# An antibody Fv against a putative peptidoglycan-binding domain

The binder covers a surface of helices and adjoining loops, where aromatic side chains lie among acidic and polar ones. The target is a putative peptidoglycan binding domain-containing protein from Bacillaceae. Every structure and binding effect here is computed, not measured.

Target sequence: MKEGGGYGGYNDRYIDLRVDDHPRPIEELIRLYQLRQLYFEKPRPEKVAAIEGTVKEEVAAHLVRLGYLSKERSADREALHEALTVYIHTENFEERQVEKGKIDLDVLQYMKQQPSPNEVG

Starting design: VH: EVQLVESGPALVKPTQTLTLTCSFSGFSLSEFGVIVSWIRQPPGKALEWLALIKNMIGSDYITYSSSLKTRLTISKDTSKSQVVLTMTNMDPVDTATYYCARLLKLLFRPGFYVGLWGRGTLVTVSS VL: QPVLTQPPSASGTPGQRVTISCSGSSSIIGLHAISWYQQVPGTAPKLLIYGNDNRPSGVPDRFSGSKSATSASLAISGLQSEDEADYYCAAVDLLGGSRVVFGGGTKLTVL

In silico complex, binder last:
């Protein structure tokens, strides 16, 4: 089934889990595992939540942190939807996109764990 | 050494279907999220986007120009490293140079840009 | 449908600075990065600027880009005769389901 040294370029059904050269290898393994699940699995209905209350605050805060949404517009519901849409398409999560006003909580979890652009470089 | 090369007929008669192939090297369509696009330019006119295809799990993600979508089909053949565009019911106004291109993801900003262009292939639709 | 608007032409003399504008809605320009392409007649477009203000390797630093909420600009300092070309701005509109939007192009003449 899987060939070669385990880099993801051999088979897109499997992700390369070799992280021994990574500065934070455990954290990178967790990220790669989440990405595999996000790309290969459909949203689970019980993990889809309305973007209200605490969920809304978290989505807005992280979209601001990741550069998709300005802080001045973070309370604007339409701006939040637009920023989330741009995030979904930028990160290749189109198969995880759910109806307007809702979010896949597995996507939100990944979003929360992404480093800020400043921290990466 | 990433390359994209367009191929197809130089001359097409009105009402015929145009088939264009983009052959590429230096990257794989099996890589998740790879985006290949077709863009055309009539002589002396502006660039016009036609279609794109993004490699996804299961079925691919495809979008078309709103004005041309009933005439366009984009597909890929991963084993041949090819993306194919067909355009039906060709007309002299469709005379243009047709480009394939690869969109690249920005590293520290949201979004994409057209990062790599093929050399283009001129398709003339006879009158 | 999103639109990026450029002046149809611009001109300058060698050594001068020229600015080419690209305007559009906040949903296109405000939310998306802008790229710029140079096209010498008879050739394919060449990437000049991506991500609003980044130059790829091989593009001289006399080319620069900037962006505001509804406008982007390409600036060419120290204008040279070889800069005579068509210039296009573009965005990849992710709100419309991932589609490329080009400006109408600006023909730059070096006098």
């Amino acid at each position: 089934m899987k060939e070669g040294g385990g880099y993801g370029g051999y088979n897109d059904r499997y992700i390369d889990l070799r992280v021994d050269d990574h500065p934070r290898p455990i954290e990178e393994l967790i990220r790669l595992y989440q990405l595999r699940q996000l790309y290969f699995e459909k949203p689970r209905p019980e993990k889809v939540a309305a973007i209200e209350g605490t969920v809304k605050e978290e989505v807005a805060a992280h979209l601001v942190r990741l550069g998709y949404l300005s802080k001045e517009r973070s309370a604007d519901r339409e701006a939040l939807h637009e920023a989330l849409t741009v995030y979904i398409h930028t990160e290749n999560f189109e198969e995880r996109q759910v109806e307007k006003g809702k979010i896949d909580l597995d996507v939100l979890q990944y979003m929360k764990q992404q480093p800020s652009p400043n921290e990466v470089g | 050494e990433v390359q994209l090369v367009e191929s197809g007929p130089a001359l097409v008669k009105p009402t015929q279907t145009l088939t264009l192939t983009c052959s590429f090297s230096g990257f794989s369509l099996s890589e998740f999220g790879v985006i290949v696009s077709w863009i055309r330019q009539p002589p002396g006119k502006a660039l016009e986007w036609l279609a794109l295809i993004k490699n996804m799990i299961g079925s691919d993600y495809i979008t078309y120009s709103s004005s041309l979508k009933t005439r366009l089909t984009i597909s890929k053949d991963t084993s041949k490293s090819q993306v194919v565009l067909t355009m039906t019911n060709m007309d002299p106004v469709d005379t243009a140079t047709y480009y394939c291109a690869r969109l690249l993801k920005l590293l520290f900003r949201p979004g994409f840009y057209v990062g790599l262009w093929g050399r283009g292939t001129l398709v003339t639709v006879s009158s | 449908q999103p639109v990026l608007t450029q002046p149809p032409s611009a001109s300058g003399t060698p050594g001068q600075r020229v600015t080419i504008s690209c305007s559009g809605s906040s949903s296109i320009i405000g939310l998306h990065a802008i790229s710029w392409y140079q096209q010498v007649p008879g050739t394919a477009p060449k990437l000049l600027i991506y991500g609003n203000d980044n130059r790829p390797s091989g593009v001289p630093d006399r080319f620069s880009g900037s962006k505001s909420a509804t406008s982007a600009s390409l600036a060419i300092s120290g204008l040279q005769s070889e800069d005579e070309a068509d210039y296009y701005c573009a965005a990849v509109d992710l709100l419309g389901g991932s589609r490329v939007v080009f400006g109408g192009g600006t023909k730059l003449t070096v006098l």

Numbering is sequential along each chain. At the start, heavy-chain CDR-H2 spans target Y39, F40, H89 and E94, CDR-H3 reaches Y68, T90 and E91, and the light chain rests on the helix from E82 to H89.

## 1. Heavy-chain G33S and I57Q, light-chain G97K

According to the prediction, this mutant binds far worse than the starting design. No reliable pose emerges. Heavy-chain I57 normally packs against target Y39 and F40, which may suit polar glutamine poorly, while the glycines only graze target N92 and H89. No swap can be blamed individually.

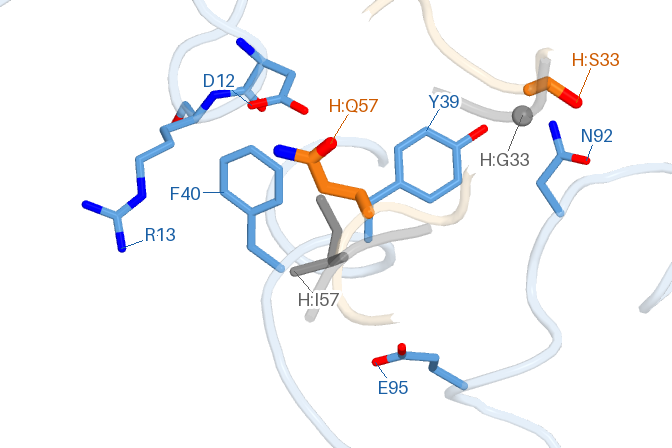
Heavy-chain I57Q and G33S overlaid on the earlier pose near target Y39, F40 and N92, with old side chains gray, new ones orange and target residues blue. The close-ups each come from a single predicted structure, whose polar contacts are dashed; only those that persist from model to model count as bonds in the text.

## 2. Heavy-chain G33F, M56T and L104R

In a word, the predicted result is better. In CDR-H1, F33 lays a ring against target E91 and N92, while neighboring F32 loses its N92 contact. T56 trades methionine's glancing contacts for a backbone hydrogen bond to target R13. Position 104 makes no lasting contact with either side chain. The added packing and bond plausibly help, and all three swaps enter the running best.

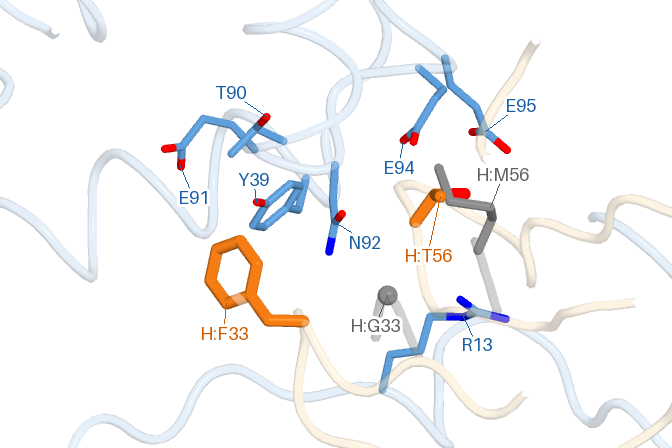
Heavy-chain M56T and G33F with target R13, E91 and N92.

## 3. Heavy-chain S28H and S59R, light-chain L94Q

The modelled interface is likely weaker than that of the running best. Heavy-chain R59 gains a salt bridge to target E95, and position 28 stays unengaged. Light-chain Q94 hydrogen-bonds to the target H89 backbone but drops leucine's packing on T90. The pose shifts, heavy-chain G111 loses its bond to T90, and heavy-chain D60 approaches the like-charged target D12. These costs may outweigh the new polar contacts.

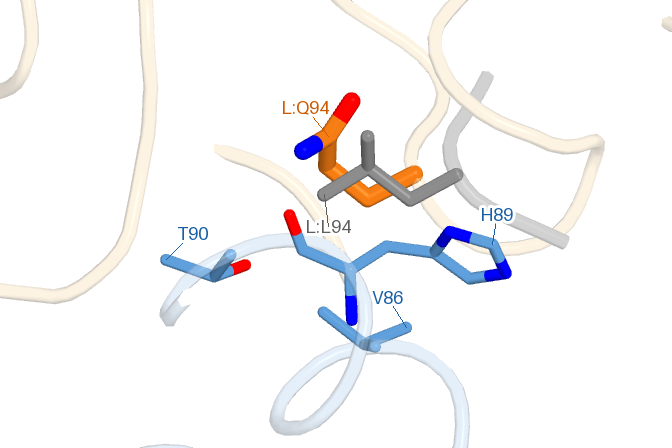
Light-chain L94Q with target V86, H89 and T90.

## 4. Heavy-chain I57A, light-chain L94V

Carrying these swaps, the modelled complex appears far less stable than the running best. Heavy-chain A57 keeps target Y39, exchanges E95 for F40 and bonds to R13 through its backbone. The shorter light-chain V94 no longer reaches target T90. As the pose moves, heavy-chain G111 also releases T90, and Y61 leaves target E94. Trimming both side chains may loosen the fit.

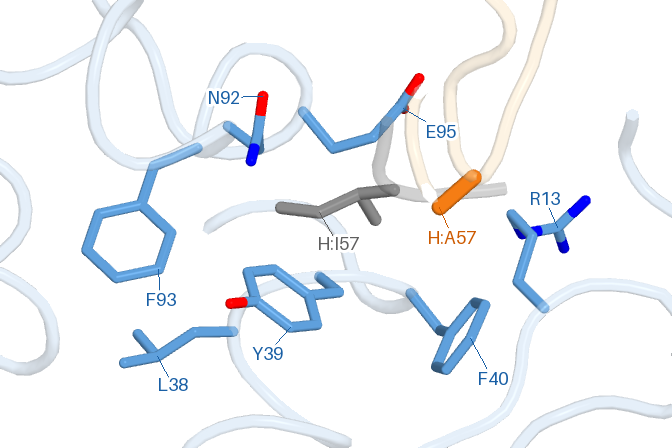
Heavy-chain I57A with target R13, Y39, F40 and E95.

## 5. Heavy-chain S28W and F33L, light-chain G97Y

These changes are predicted to hurt binding badly. The mutant has no dependable pose. It removes the heavy-chain ring lying on target E91 and N92, and adds bulk at two positions with little or no target contact. Either could be responsible.

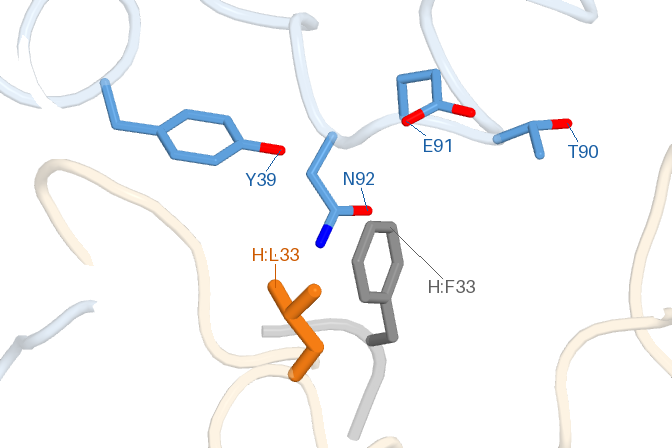
Heavy-chain F33L overlaid on the earlier pose near target Y39, E91 and N92.

## 6. Light-chain G97P

The prediction has G97P binding far worse than the running best. Glycine only brushes target H89, while proline makes no stable contact and the binder adopts a different pose. So small a contact hardly explains the loss. More likely, CDR-L3 needs a backbone shape that proline cannot take.

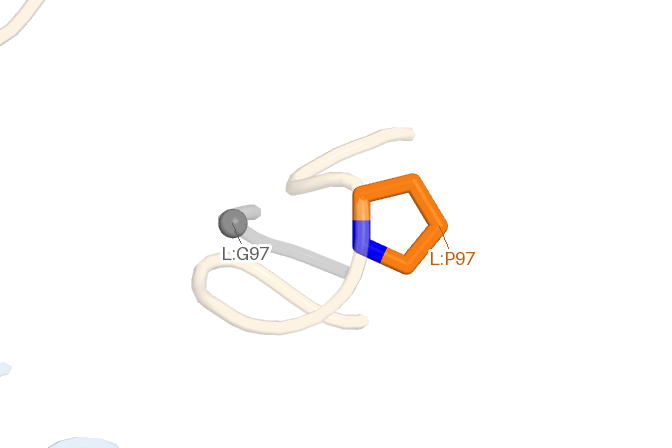
Light-chain G97P, with the old binder overlaid on the new pose and no target residue close enough to draw.

## 7. Light-chain L31K

Summed up briefly, the forecast for L31K is much worse. Leucine in CDR-L1 packs against target E82. Lysine might seem a natural partner for that acid, yet no convincing pose results. The contact may depend on nonpolar packing more than on charge.

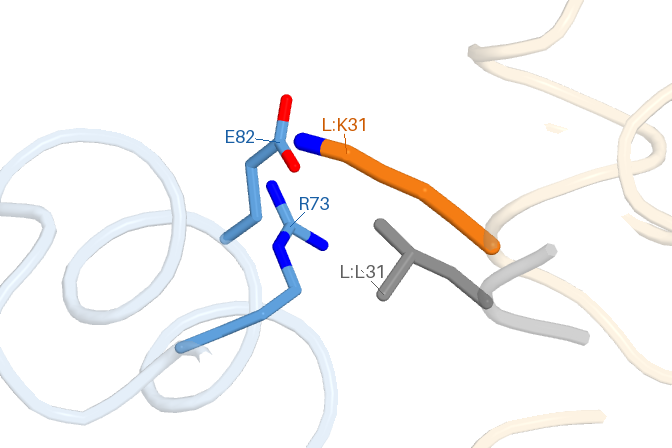
Light-chain L31K overlaid on the earlier pose near target R73 and E82.

## 8. Heavy-chain E31Y and G111Y, light-chain H32Y

The computed interface is likely far poorer than that of the running best. The model cannot place this mutant confidently. Heavy-chain E31 has no persistent contact and light-chain H32 merely skims target V86, but heavy-chain G111 bonds to target T90 through its backbone. A ring there could crowd that close approach, though the swap is not tested alone.

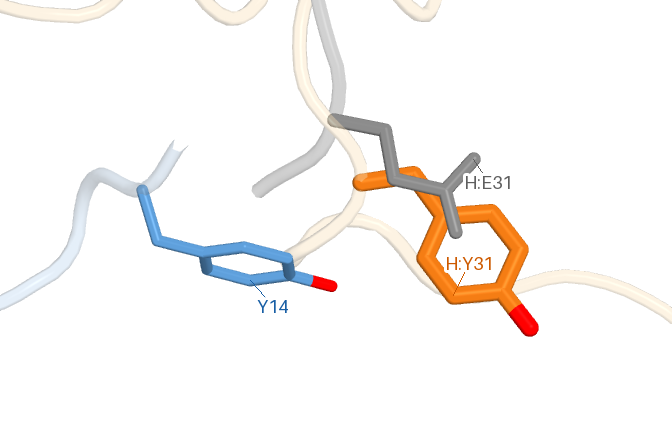
Heavy-chain E31Y overlaid on the earlier pose near target Y14.

## 9. Heavy-chain S30E, K54S and I57D

With these swaps, the predicted complex looks much less stable than the running best. Its pose is unresolved. In the running best, S30 bonds to the target D12 backbone, K54 to the H89 backbone and E94, and I57 packs on Y39 and E95. Removing a positive charge and adding two negative ones probably suits this acidic surface badly.

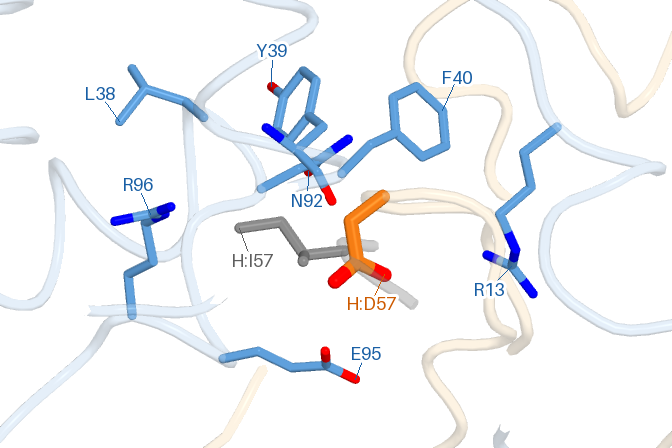
Heavy-chain I57D overlaid on the earlier pose near target Y39, F40 and E95.

## 10. Heavy-chain K54Y

The K54Y change is expected to damage binding severely. This swap alone leaves no trustworthy pose. Lysine's charged tip both donates a hydrogen bond to the target H89 backbone and forms a salt bridge with E94. Neutral, rigid tyrosine cannot reproduce that pairing, which suggests K54 is an anchor.

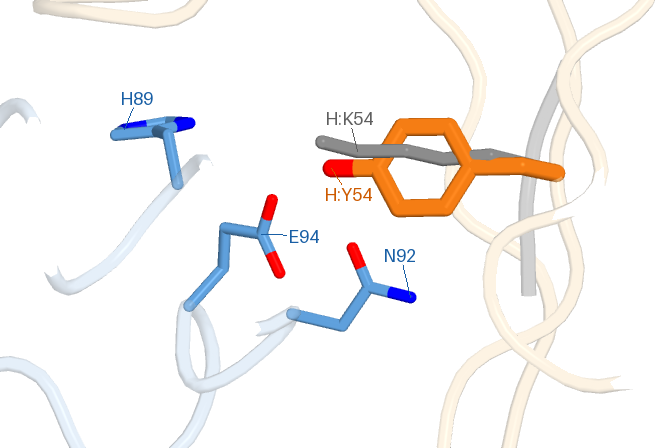
Heavy-chain K54Y overlaid on the earlier pose near target H89, N92 and E94.

## 11. Heavy-chain E31V

By the prediction, E31V binds worse than the running best. Neither side chain holds a target contact, so the contacts do not explain this. Branched, nonpolar valine may be a poor fit for this part of CDR-H1.

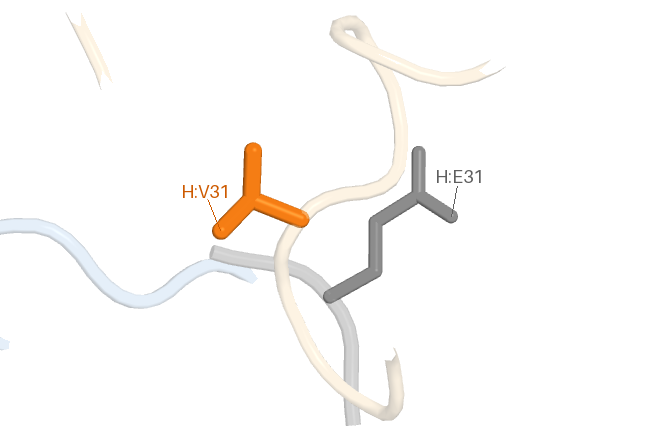
Heavy-chain E31V, with the old binder overlaid on the new pose and no target residue close enough to draw.

## 12. Heavy-chain G58L

The one-word prediction for G58L is better. Glycine just grazes target Y10 and R13, whereas leucine packs against F40, E41, K42 and E95 and bonds to E95 through its backbone. Heavy-chain T56 and S59 also gain hydrogen bonds to E95. Leucine seems to cover unused surface and settle CDR-H2 around that acid. It joins the running best.

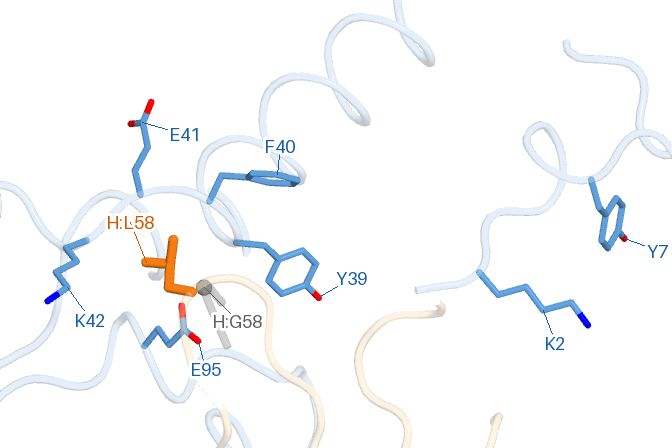
Heavy-chain G58L with target F40, E41, K42 and E95.

## 13. Heavy-chain F33H and K54R, light-chain G97S

This mutant's predicted interface likely falls far below that of the running best. No firm pose is found. Histidine puts a more polar ring where F33 now packs on target Y39 and N92. Arginine keeps the charge of K54, but its broad tip may not fit among target H89, N92 and E94. Serine could disturb CDR-L3. Their effects cannot be separated.

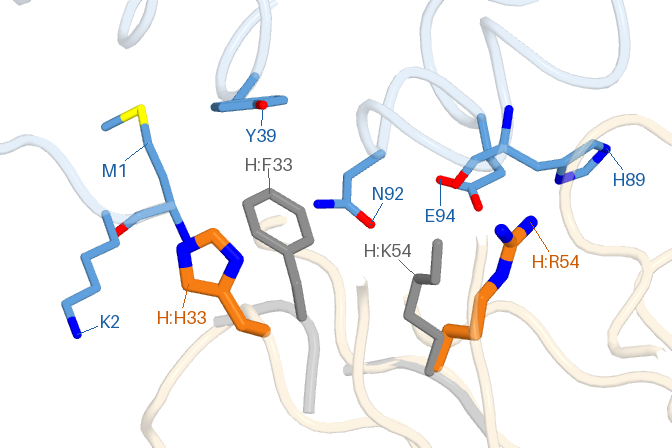
Heavy-chain K54R and F33H overlaid on the earlier pose near target Y39, H89, N92 and E94.

## 14. Heavy-chain I57W and F112L

Bearing both swaps, the computed complex appears far less stable than the running best. W57 keeps target Y39 and gains packing and a hydrogen bond at N92, but leaves F40. L112 loses phenylalanine's hold on target T90. Heavy-chain G111 and S59 lose their backbone bonds to T90 and E95. Gains elsewhere, including a salt bridge from heavy-chain K76 to target D12, apparently do not compensate.

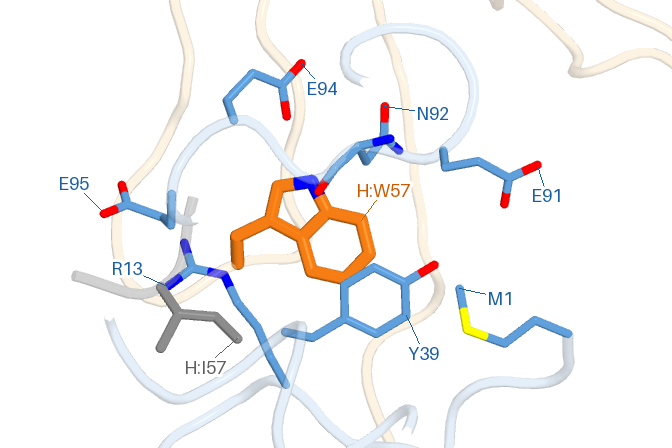
Heavy-chain I57W with target Y39, N92 and E95.

## 15. Heavy-chain E31D and I57P

These changes are predicted to help binding. P57 retains isoleucine's packing on target Y39 and F40, and may stiffen CDR-H2. D31 keeps the negative charge and lightly touches target N11 and D12. Heavy-chain F32 gains packing on D12, and K54 on N92. Neither swap earns the credit alone, and both are kept.

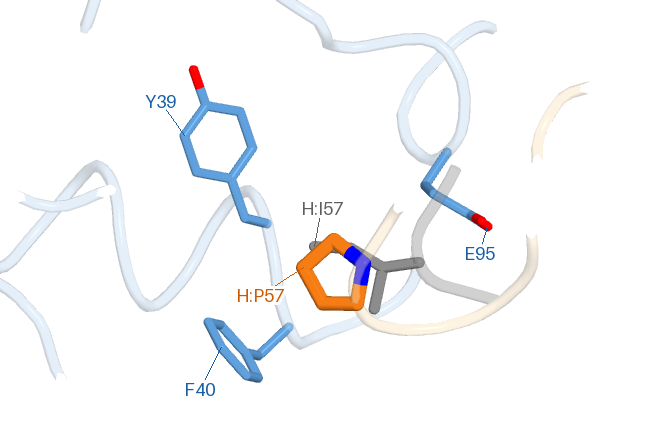
Heavy-chain I57P with target Y39, F40 and E95.

## The resulting design

Mutant 15 is the best overall, carrying heavy-chain E31D, G33F, M56T, I57P, G58L and L104R with the light chain unchanged. It is predicted to bind far better than the start, with a confidently modelled interface.

Final design: VH: EVQLVESGPALVKPTQTLTLTCSFSGFSLSDFFVIVSWIRQPPGKALEWLALIKNTPLSDYITYSSSLKTRLTISKDTSKSQVVLTMTNMDPVDTATYYCARLRKLLFRPGFYVGLWGRGTLVTVSS VL: QPVLTQPPSASGTPGQRVTISCSGSSSIIGLHAISWYQQVPGTAPKLLIYGNDNRPSGVPDRFSGSKSATSASLAISGLQSEDEADYYCAAVDLLGGSRVVFGGGTKLTVL

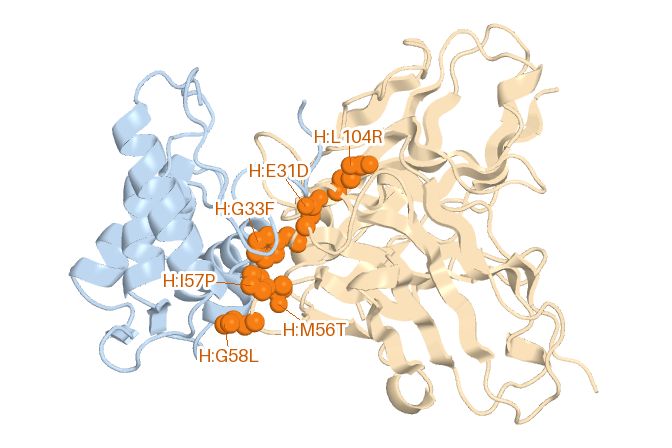
The final complex, with the target pale blue, the binder pale orange and side chains that differ from the start as orange spheres.

## What this target wants

The predictions favor lysine at heavy-chain 54, linking target H89, N92 and E94, and leucine at heavy-chain 58, against F40, E41 and E95. They also favor leucine at light-chain 31, on target E82, and glycine at light-chain 97. Single swaps support each of these.

Combined swaps point less firmly to phenylalanine at heavy-chain 33, a compact nonpolar residue such as proline at 57 against target Y39 and F40, and an acid at 31. Heavy-chain G111 and F112 and light-chain L94 look worth preserving around target V86, H89 and T90.

The predictions discourage adding acids to the heavy chain where it faces target E94 and E95, loosening the hold on T90, and trading established packing for a tempting charge pair.